How does a protein grip a surface where charged side chains lie close to hydrophobic ones? Covering hydrocarbon is generally favorable, but any polar group stripped of water needs a new partner. That is the problem posed by this site on dynein light chain from Emiliania huxleyi, formed mostly of helices and loops. The binder is a nanobody, numbered sequentially rather than by an antibody scheme.

Target sequence: MDDDEGVAFEGETIKPLVERIVQKEIAPDYLWNAKSSDLQSVVIENILKELAAENENAAREGKRPFKFVVLCELQQNVGAGLANACTCHWDSSTDGHCVFKYETEHVQALVTVYGVQN

Starting nanobody: QVQLQESGGGLVQAGGSLRLSCAASEHTPSILTLGWFRQAPGKEREFVAAIVRIGSNTYYADSVKGRFTISRDNAKRTQYLQMSSLKPEDTAVYYCAASDVIRDVFSEDYYDYWGQGTQVTVSS

Computed backbone of the complex, before any changes:
């Protein structure tokens, strides 16, 4: 079988997926509360559901799947500073990421999806 | 509202080639899955090919592997199905399809937008 060649994860291509789910799940009037972690879980799970569906398509045809990591950082929009950084030691020809920032009057959400070729 | 329009169908001799095009009515960055289906007279519509934006994976029905190639040109808002080594069995109405959501690309039930179809006829 000669079809386990990898394909590149291009983060620009999944930004619309991330944006759609984030904007659907985080209403503009959403207020930070004790259950905000439930909202983060819903966002992450919905993103992963679609990414997993593509892995299922790939598996059906014997193609190499991606491994995905999804981070959702949700912060009250109260003027506190935050510095966040990440770097990756990986294969830049196949691996990539997408960062999407969503900001309302009340919260900031930073969602990052990493895709690495198996 | 996304509207899809196929073109490029016609009559061709067996062994020949055609390229089908599917143009979208507007820029569609939200579209993640593009596909082609076909329906011969008296038969159910069947999967032909799909391309998914994530990783640009392409998928083909066994009956067309090695003969058909799906591609897209985002700048022109167009996807293409290049058909080669055509057989009389490829005679059908070909439909392009698209979805904003990534699901099972082999099932027509999971495509949200459809073109009106273009006839391909392959003569012996």
């Amino acid at each position: 079988m000669d079809d386990d060649e990898g394909v590149a994860f291009e983060g620009e291509t999944i930004k619309p997926l991330v944006e759609r789910i984030v904007q659907k799940e985080i209403a503009p009037d959403y207020l930070w509360n004790a259950k905000s972690s439930d909202l983060q879980s819903v966002v992450i799970e919905n993103i992963l559901k679609e990414l997993a569906a593509e892995n299922e398509n790939a598996a059906r045809e014997g193609k190499r799947p991606f491994k995905f990591v999804v981070l959702c950082e949700l912060q009250q929009n109260v003027g506190a500073g935050l510095a966040n950084a990440c770097t990756c030691h990986w294969d830049s020809s196949t691996d990539g990421h997408c960062v999407f920032k969503y900001e309302t009057e009340h919260v900031q959400a930073l969602v990052t999806v990493y895709g690495v070729q198996n | 509202q996304v509207q899809l329009q196929e073109s490029g169908g016609g009559l061709v001799q067996a062994g020949g080639s055609l390229r089908l095009s599917c143009a979208a009515s507007e820029h569609t960055p939200s579209i993640l899955t593009l596909g082609w289906f076909r329906q011969a007279p008296g038969k159910e519509r069947e999967f032909v090919a799909a391309i998914v934006r994530i990783g640009s994976n392409t998928y083909y029905a066994d009956s067309v592997k090695g003969r058909f190639t799906i591609s897209r040109d985002n700048a022109k808002r167009t996807q293409y199905l290049q058909m080669s080594s055509l057989k009389p069995e490829d005679t059908a109405v070909y439909y392009c399809a698209a979805s904003d959501v990534i699901r099972d690309v082999f099932s027509e039930d999971y495509y949200d937008y459809w073109g009106q179809g273009t006839q391909v006829t392959v003569s012996s």

Every structure and every effect on binding described here is a computational prediction, not a measurement.

## Candidate 1

Problem: In the binder's CDR2 loop, R53 rests against target T13 and I54 against target F9 and I14, while V101 in CDR3 meets target E50. What follows from R to K at position 53, I to V at position 54 and V to E at position 101?

Solution: The trio is predicted to be helpful and becomes the best design so far. K53 makes a backbone hydrogen bond with target T13, and the smaller V54 keeps the same hydrophobic partners. E101 lies against target E50 despite their like charges. The contacts do not clearly explain the gain, and no substitution can be credited alone.

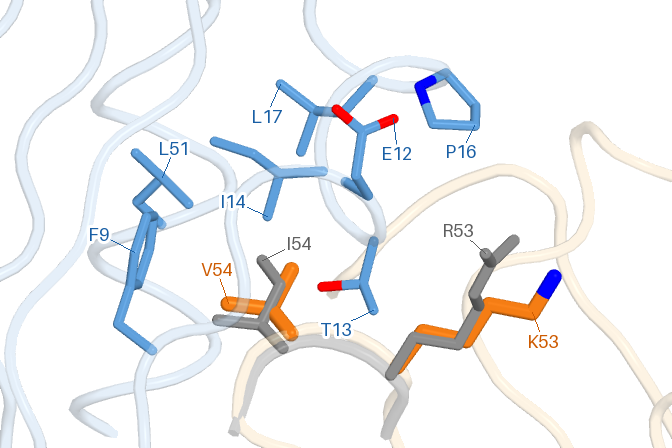
I to V at position 54 and R to K at position 53, old side chains gray and new orange, with target residues including F9, T13 and I14 in blue. Throughout, dashed lines are the polar contacts of just the one model drawn; only those that persist from model to model count as bonds in the text.

## Candidate 2

Problem: The ring of binder F106, in CDR3, lies across target N57, R60 and E61. How does F to G at position 106 fare?

Solution: It brings a large predicted loss, and F106 stays. The binder can no longer be placed reliably on the target. Glycine probably both removes a supporting side chain and loosens the loop.

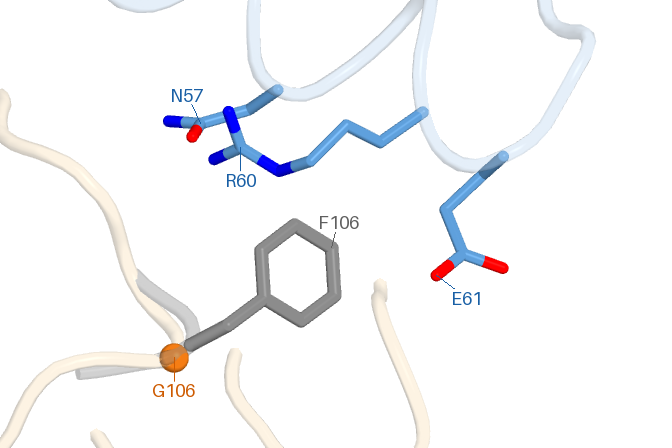
F to G at position 106, with target N57, R60 and E61.

## Candidate 3

Problem: Binder G55 in CDR2 only grazes target V7 and A8, while F106 covers target N57, R60 and E61. What comes of G to T at position 55 with F to R at position 106?

Solution: This pair comes out ahead in the prediction and is carried forward. T55 hydrogen-bonds to target E54 and nestles against it and F66, while R106 forms a salt bridge with target E61. Backbone hydrogen bonds also appear from binder V54 to target E10 and T13, and from binder Y60 to target E61. Giving acidic groups polar partners plausibly helps, though either substitution could dominate.

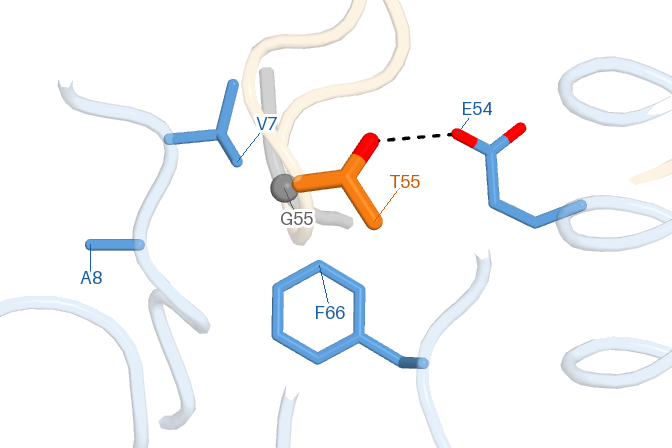
G to T at position 55, with target V7, A8, E54 and F66.

## Candidate 4

Problem: Binder D100 in CDR3 has a backbone hydrogen bond with target R20. What does D to Y at position 100 do?

Solution: The substitution is predicted to be harmless but offers no advantage, so D100 remains. Y100 makes the same bond, which presumably depends little on the side chain.

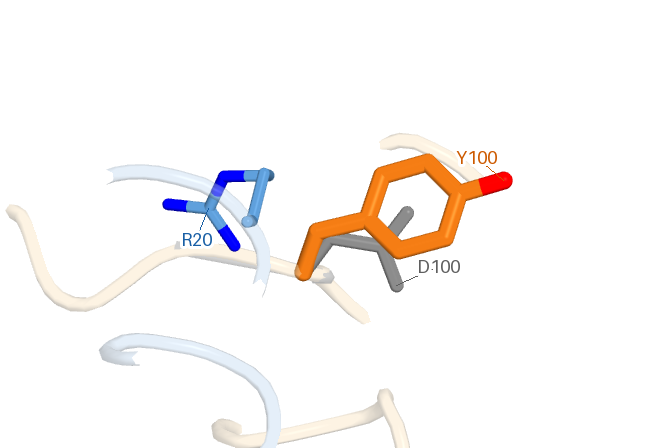
D to Y at position 100, beside target R20.

## Candidate 5

Problem: Binder V105 in CDR3 sits against target N57 and hydrogen-bonds to it through the backbone. What is the effect of V to L at position 105?

Solution: The predicted effect is negative, and valine is kept. L105 still touches target N57 but loses the hydrogen bond, and binder Y60 loses its bond to target E61. The longer side chain may push the backbone out of position.

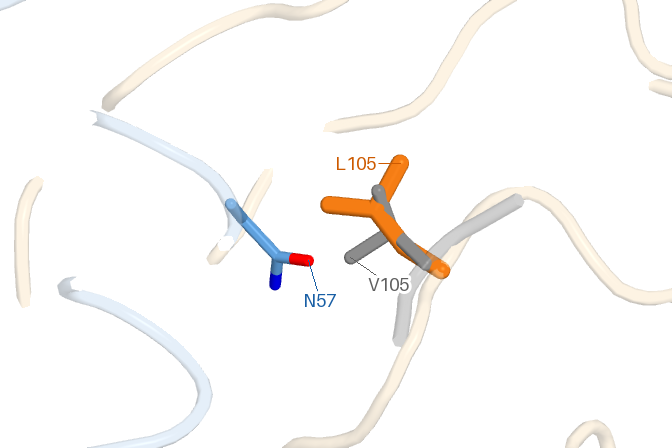
V to L at position 105, beside target N57.

## Candidate 6

Problem: Binder V54 touches target F9 and I14, with backbone bonds to E10 and T13. Binder N57 hydrogen-bonds to target E54 and touches K63, while binder R103 lies near target K49 and makes a backbone bond to target N57. What happens with V to M at position 54, N to Y at position 57 and R to I at position 103?

Solution: The prediction is about level, and none is adopted. M54 additionally reaches target L51, E54 and F68. Y57 spreads over target residues including D4, V7 and F66, hydrogen-bonding to Q117 and the R64 backbone. I103 keeps its backbone bond. However, the bonds from binder positions 54, 57 and 59 to target T13, E54 and A58, respectively, disappear, perhaps offsetting the broader contact.

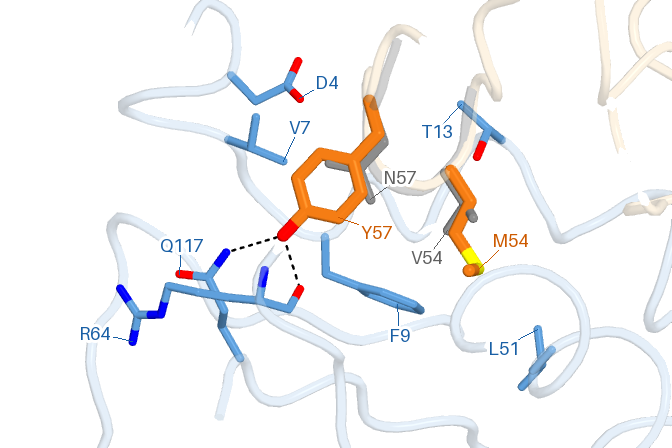
V to M at position 54 and N to Y at position 57, with target D4, V7, F9, L51, R64 and Q117.

## Candidate 7

Problem: Binder L32 in CDR1 leans on target L17. Where does L to Q at position 32 lead?

Solution: The result is a predicted gain, and Q32 joins the best design so far. It retains target L17, reaches I14 and hydrogen-bonds to the T13 backbone. Binder I102 also gains contact with target L17. Glutamine seems to suit this spot because its hydrocarbon stem can cover nonpolar groups while its amide satisfies exposed backbone.

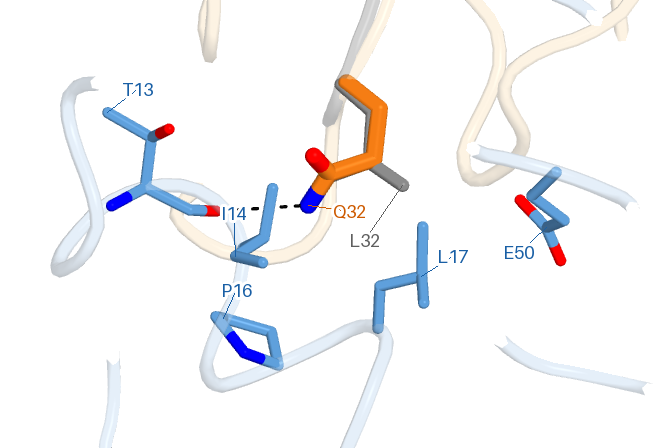
L to Q at position 32, with target T13, I14 and L17.

## Candidate 8

Problem: Binder V105 still touches target N57 and bonds to it through the backbone. With Q32 now present, how does V to L at position 105 fare?

Solution: Leucine again comes out behind in the prediction and is dropped. The same backbone bonds vanish, along with a salt bridge from binder R103 to target E50. The repeat suggests a local preference for compact valine.

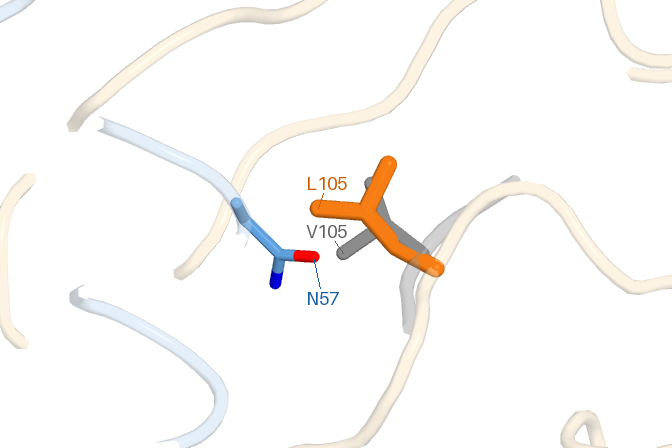
V to L at position 105, next to target N57.

## Candidate 9

Problem: Binder S30 in CDR1 just brushes target P16, and D100 has its backbone bond to target R20. What follows from S to I at position 30 with D to E at position 100?

Solution: Predicted binding hardly moves, and neither is retained. I30 settles against target P16 and E100 preserves the backbone bond. The extra contact may be too peripheral to matter.

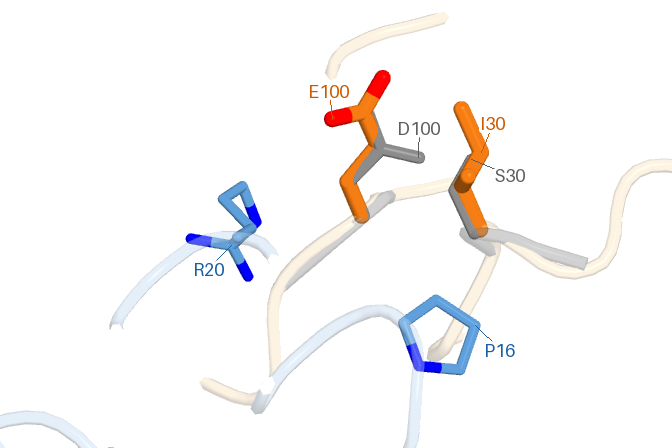
D to E at position 100 and S to I at position 30, with target P16 and R20.

## Candidate 10

Problem: Binder I102 in CDR3 fits among target L17, E50 and E54, with a backbone bond to E50. What does I to A at position 102 do?

Solution: It is predicted to be very harmful, so isoleucine stays. A102 keeps contact with target E54 but leaves L17 and E50, and its backbone bond moves to target N57. Contacts shift elsewhere too: binder Y59 no longer rests against target E54, while binder T55 and S56 gain bonds to target A8 and E10. Isoleucine probably acts as an anchor between the target's helices, a gap alanine is too short to fill.

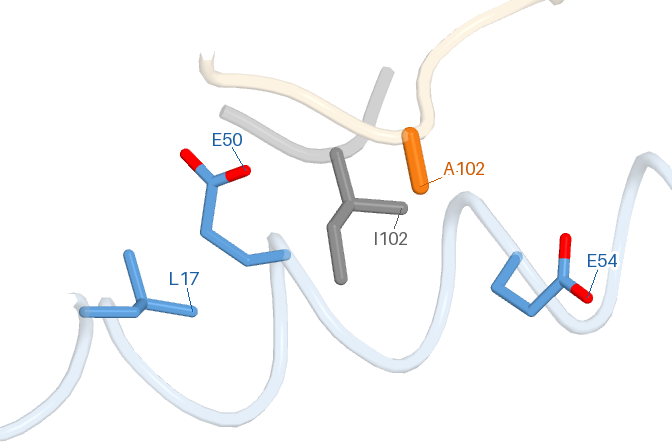
I to A at position 102, with target L17, E50 and E54.

## Candidate 11

Problem: Binder S30 skims target P16, and Y110 in CDR3 has no lasting contact with the target. What comes of S to I at position 30 with Y to D at position 110?

Solution: The predicted effect is neutral, leaving the best design so far unchanged. This time I30 scarcely reaches target P16, and D110 finds no stable partner. Binder Q32 loses target I14 and binder R103 loses target E50, apparently at little net cost.

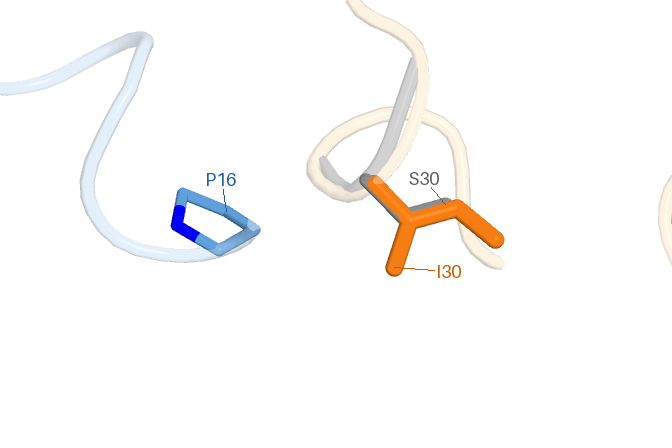
S to I at position 30, beside target P16.

## Candidate 12

Problem: Binder I102 contacts target L17, E50 and E54, and nearby binder D104 forms a salt bridge with target R60. What happens with I to L at position 102 and D to Q at position 104?

Solution: The candidate falls far behind in the prediction and is set aside. L102 keeps target L17 and E50 but loses E54. Uncharged Q104 only grazes target N57 and R60, and binder Y60 loses its backbone bond. Altered branching, the missing salt bridge or both could be responsible.

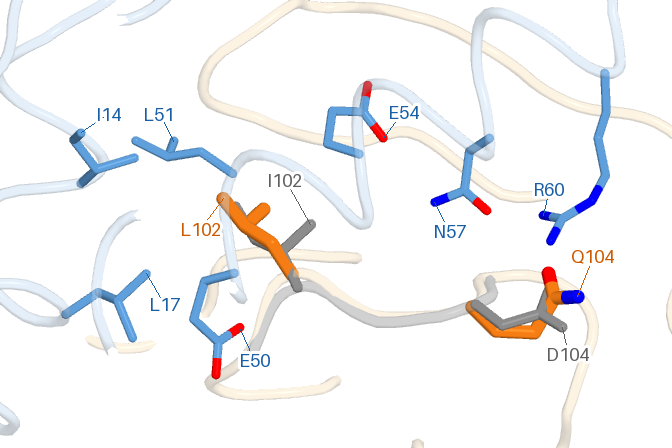
I to L at position 102 and D to Q at position 104, with target L17, E50, E54, N57 and R60.

## Candidate 13

Problem: Binder S30 lies at the fringe of target P16. What is the effect of S to A at position 30?

Solution: There is no appreciable predicted gain or loss, and serine remains. A30 makes equally faint contact, suggesting that the hydroxyl contributes little.

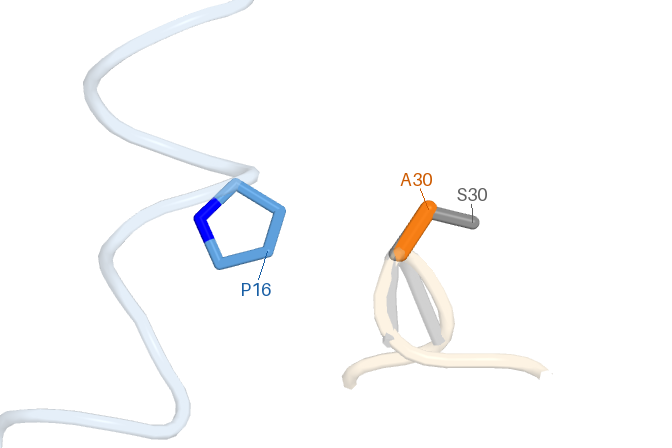
S to A at position 30, beside target P16.

## Candidate 14

Problem: Binder Q32 bonds to the target's T13 backbone and touches its I14 and L17, while binder D104 pairs with target R60. Where do Q to L at position 32 and D to K at position 104 lead?

Solution: Together they are predicted to be harmful, and neither is kept. L32 touches only target L17, which binder I102 now loses. K104 gives up the salt bridge and hardly reaches target N57. Undoing the glutamine gain likely contributes, and a positive charge near target R60 may add to the cost.

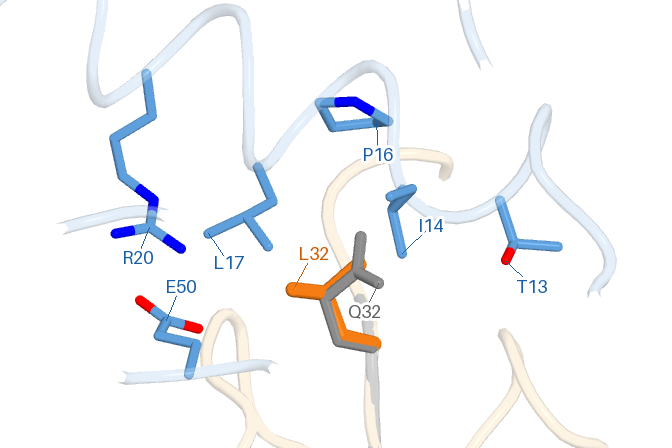
Q to L at position 32, with target T13, I14 and L17.

## Candidate 15

Problem: Binder Y59 in CDR2 lies along target E54, N57, A58, E61 and K63, hydrogen-bonding to E54 and the A58 backbone. How does Y to L at position 59 fare?

Solution: A predicted loss follows, so tyrosine stays. L59 touches only target N57 and E61, and binder R106 loses its salt bridge, although binder N57 gains a hydrogen bond to target K63. Leucine probably cannot replace the combination of a broad ring and a hydroxyl.

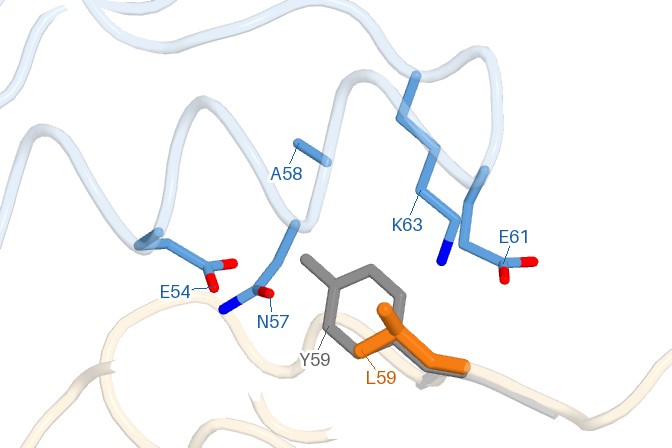
Y to L at position 59, with target E54, N57, A58, E61 and K63.

## What this target wants

The best design overall is candidate 7, which comes out far ahead of the start in the prediction and has a confidently modelled interface. It carries K53, V54 and E101 from candidate 1, T55 and R106 from candidate 3, and its own Q32.

Final nanobody: QVQLQESGGGLVQAGGSLRLSCAASEHTPSIQTLGWFRQAPGKEREFVAAIVKVTSNTYYADSVKGRFTISRDNAKRTQYLQMSSLKPEDTAVYYCAASDEIRDVRSEDYYDYWGQGTQVTVSS

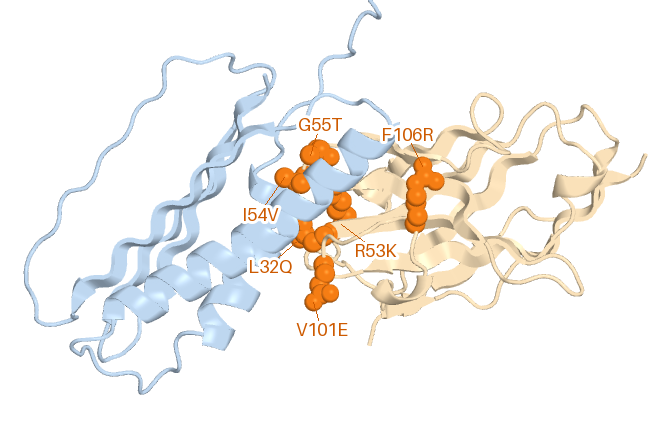
The final complex, target pale blue and binder pale orange, with side chains that differ from the start as orange spheres.

In the binder's CDR3, the predictions favor isoleucine at 102, spanning target L17, E50 and E54, and compact valine at 105 against target N57. They also favor designs with complementary charges, binder D104 facing target R60 and binder R106 facing target E61, although neither salt bridge is tested alone.

In the other loops, they favor side chains that combine packing with hydrogen bonding: glutamine at 32 beside target T13, I14 and L17, and tyrosine at 59 along the helix bearing target E54. Binder T55 fits that pattern, with its credit shared, while binder V54 covers target F9 and I14.

Binder positions 30 and 100 tolerate the substitutions tried without predicted benefit, and a wider contact surface does not by itself bring a gain. The predictions argue against glycine at 106, alanine at 102, leucine at 59 or 105, and the combination of leucine at 102 with glutamine at 104.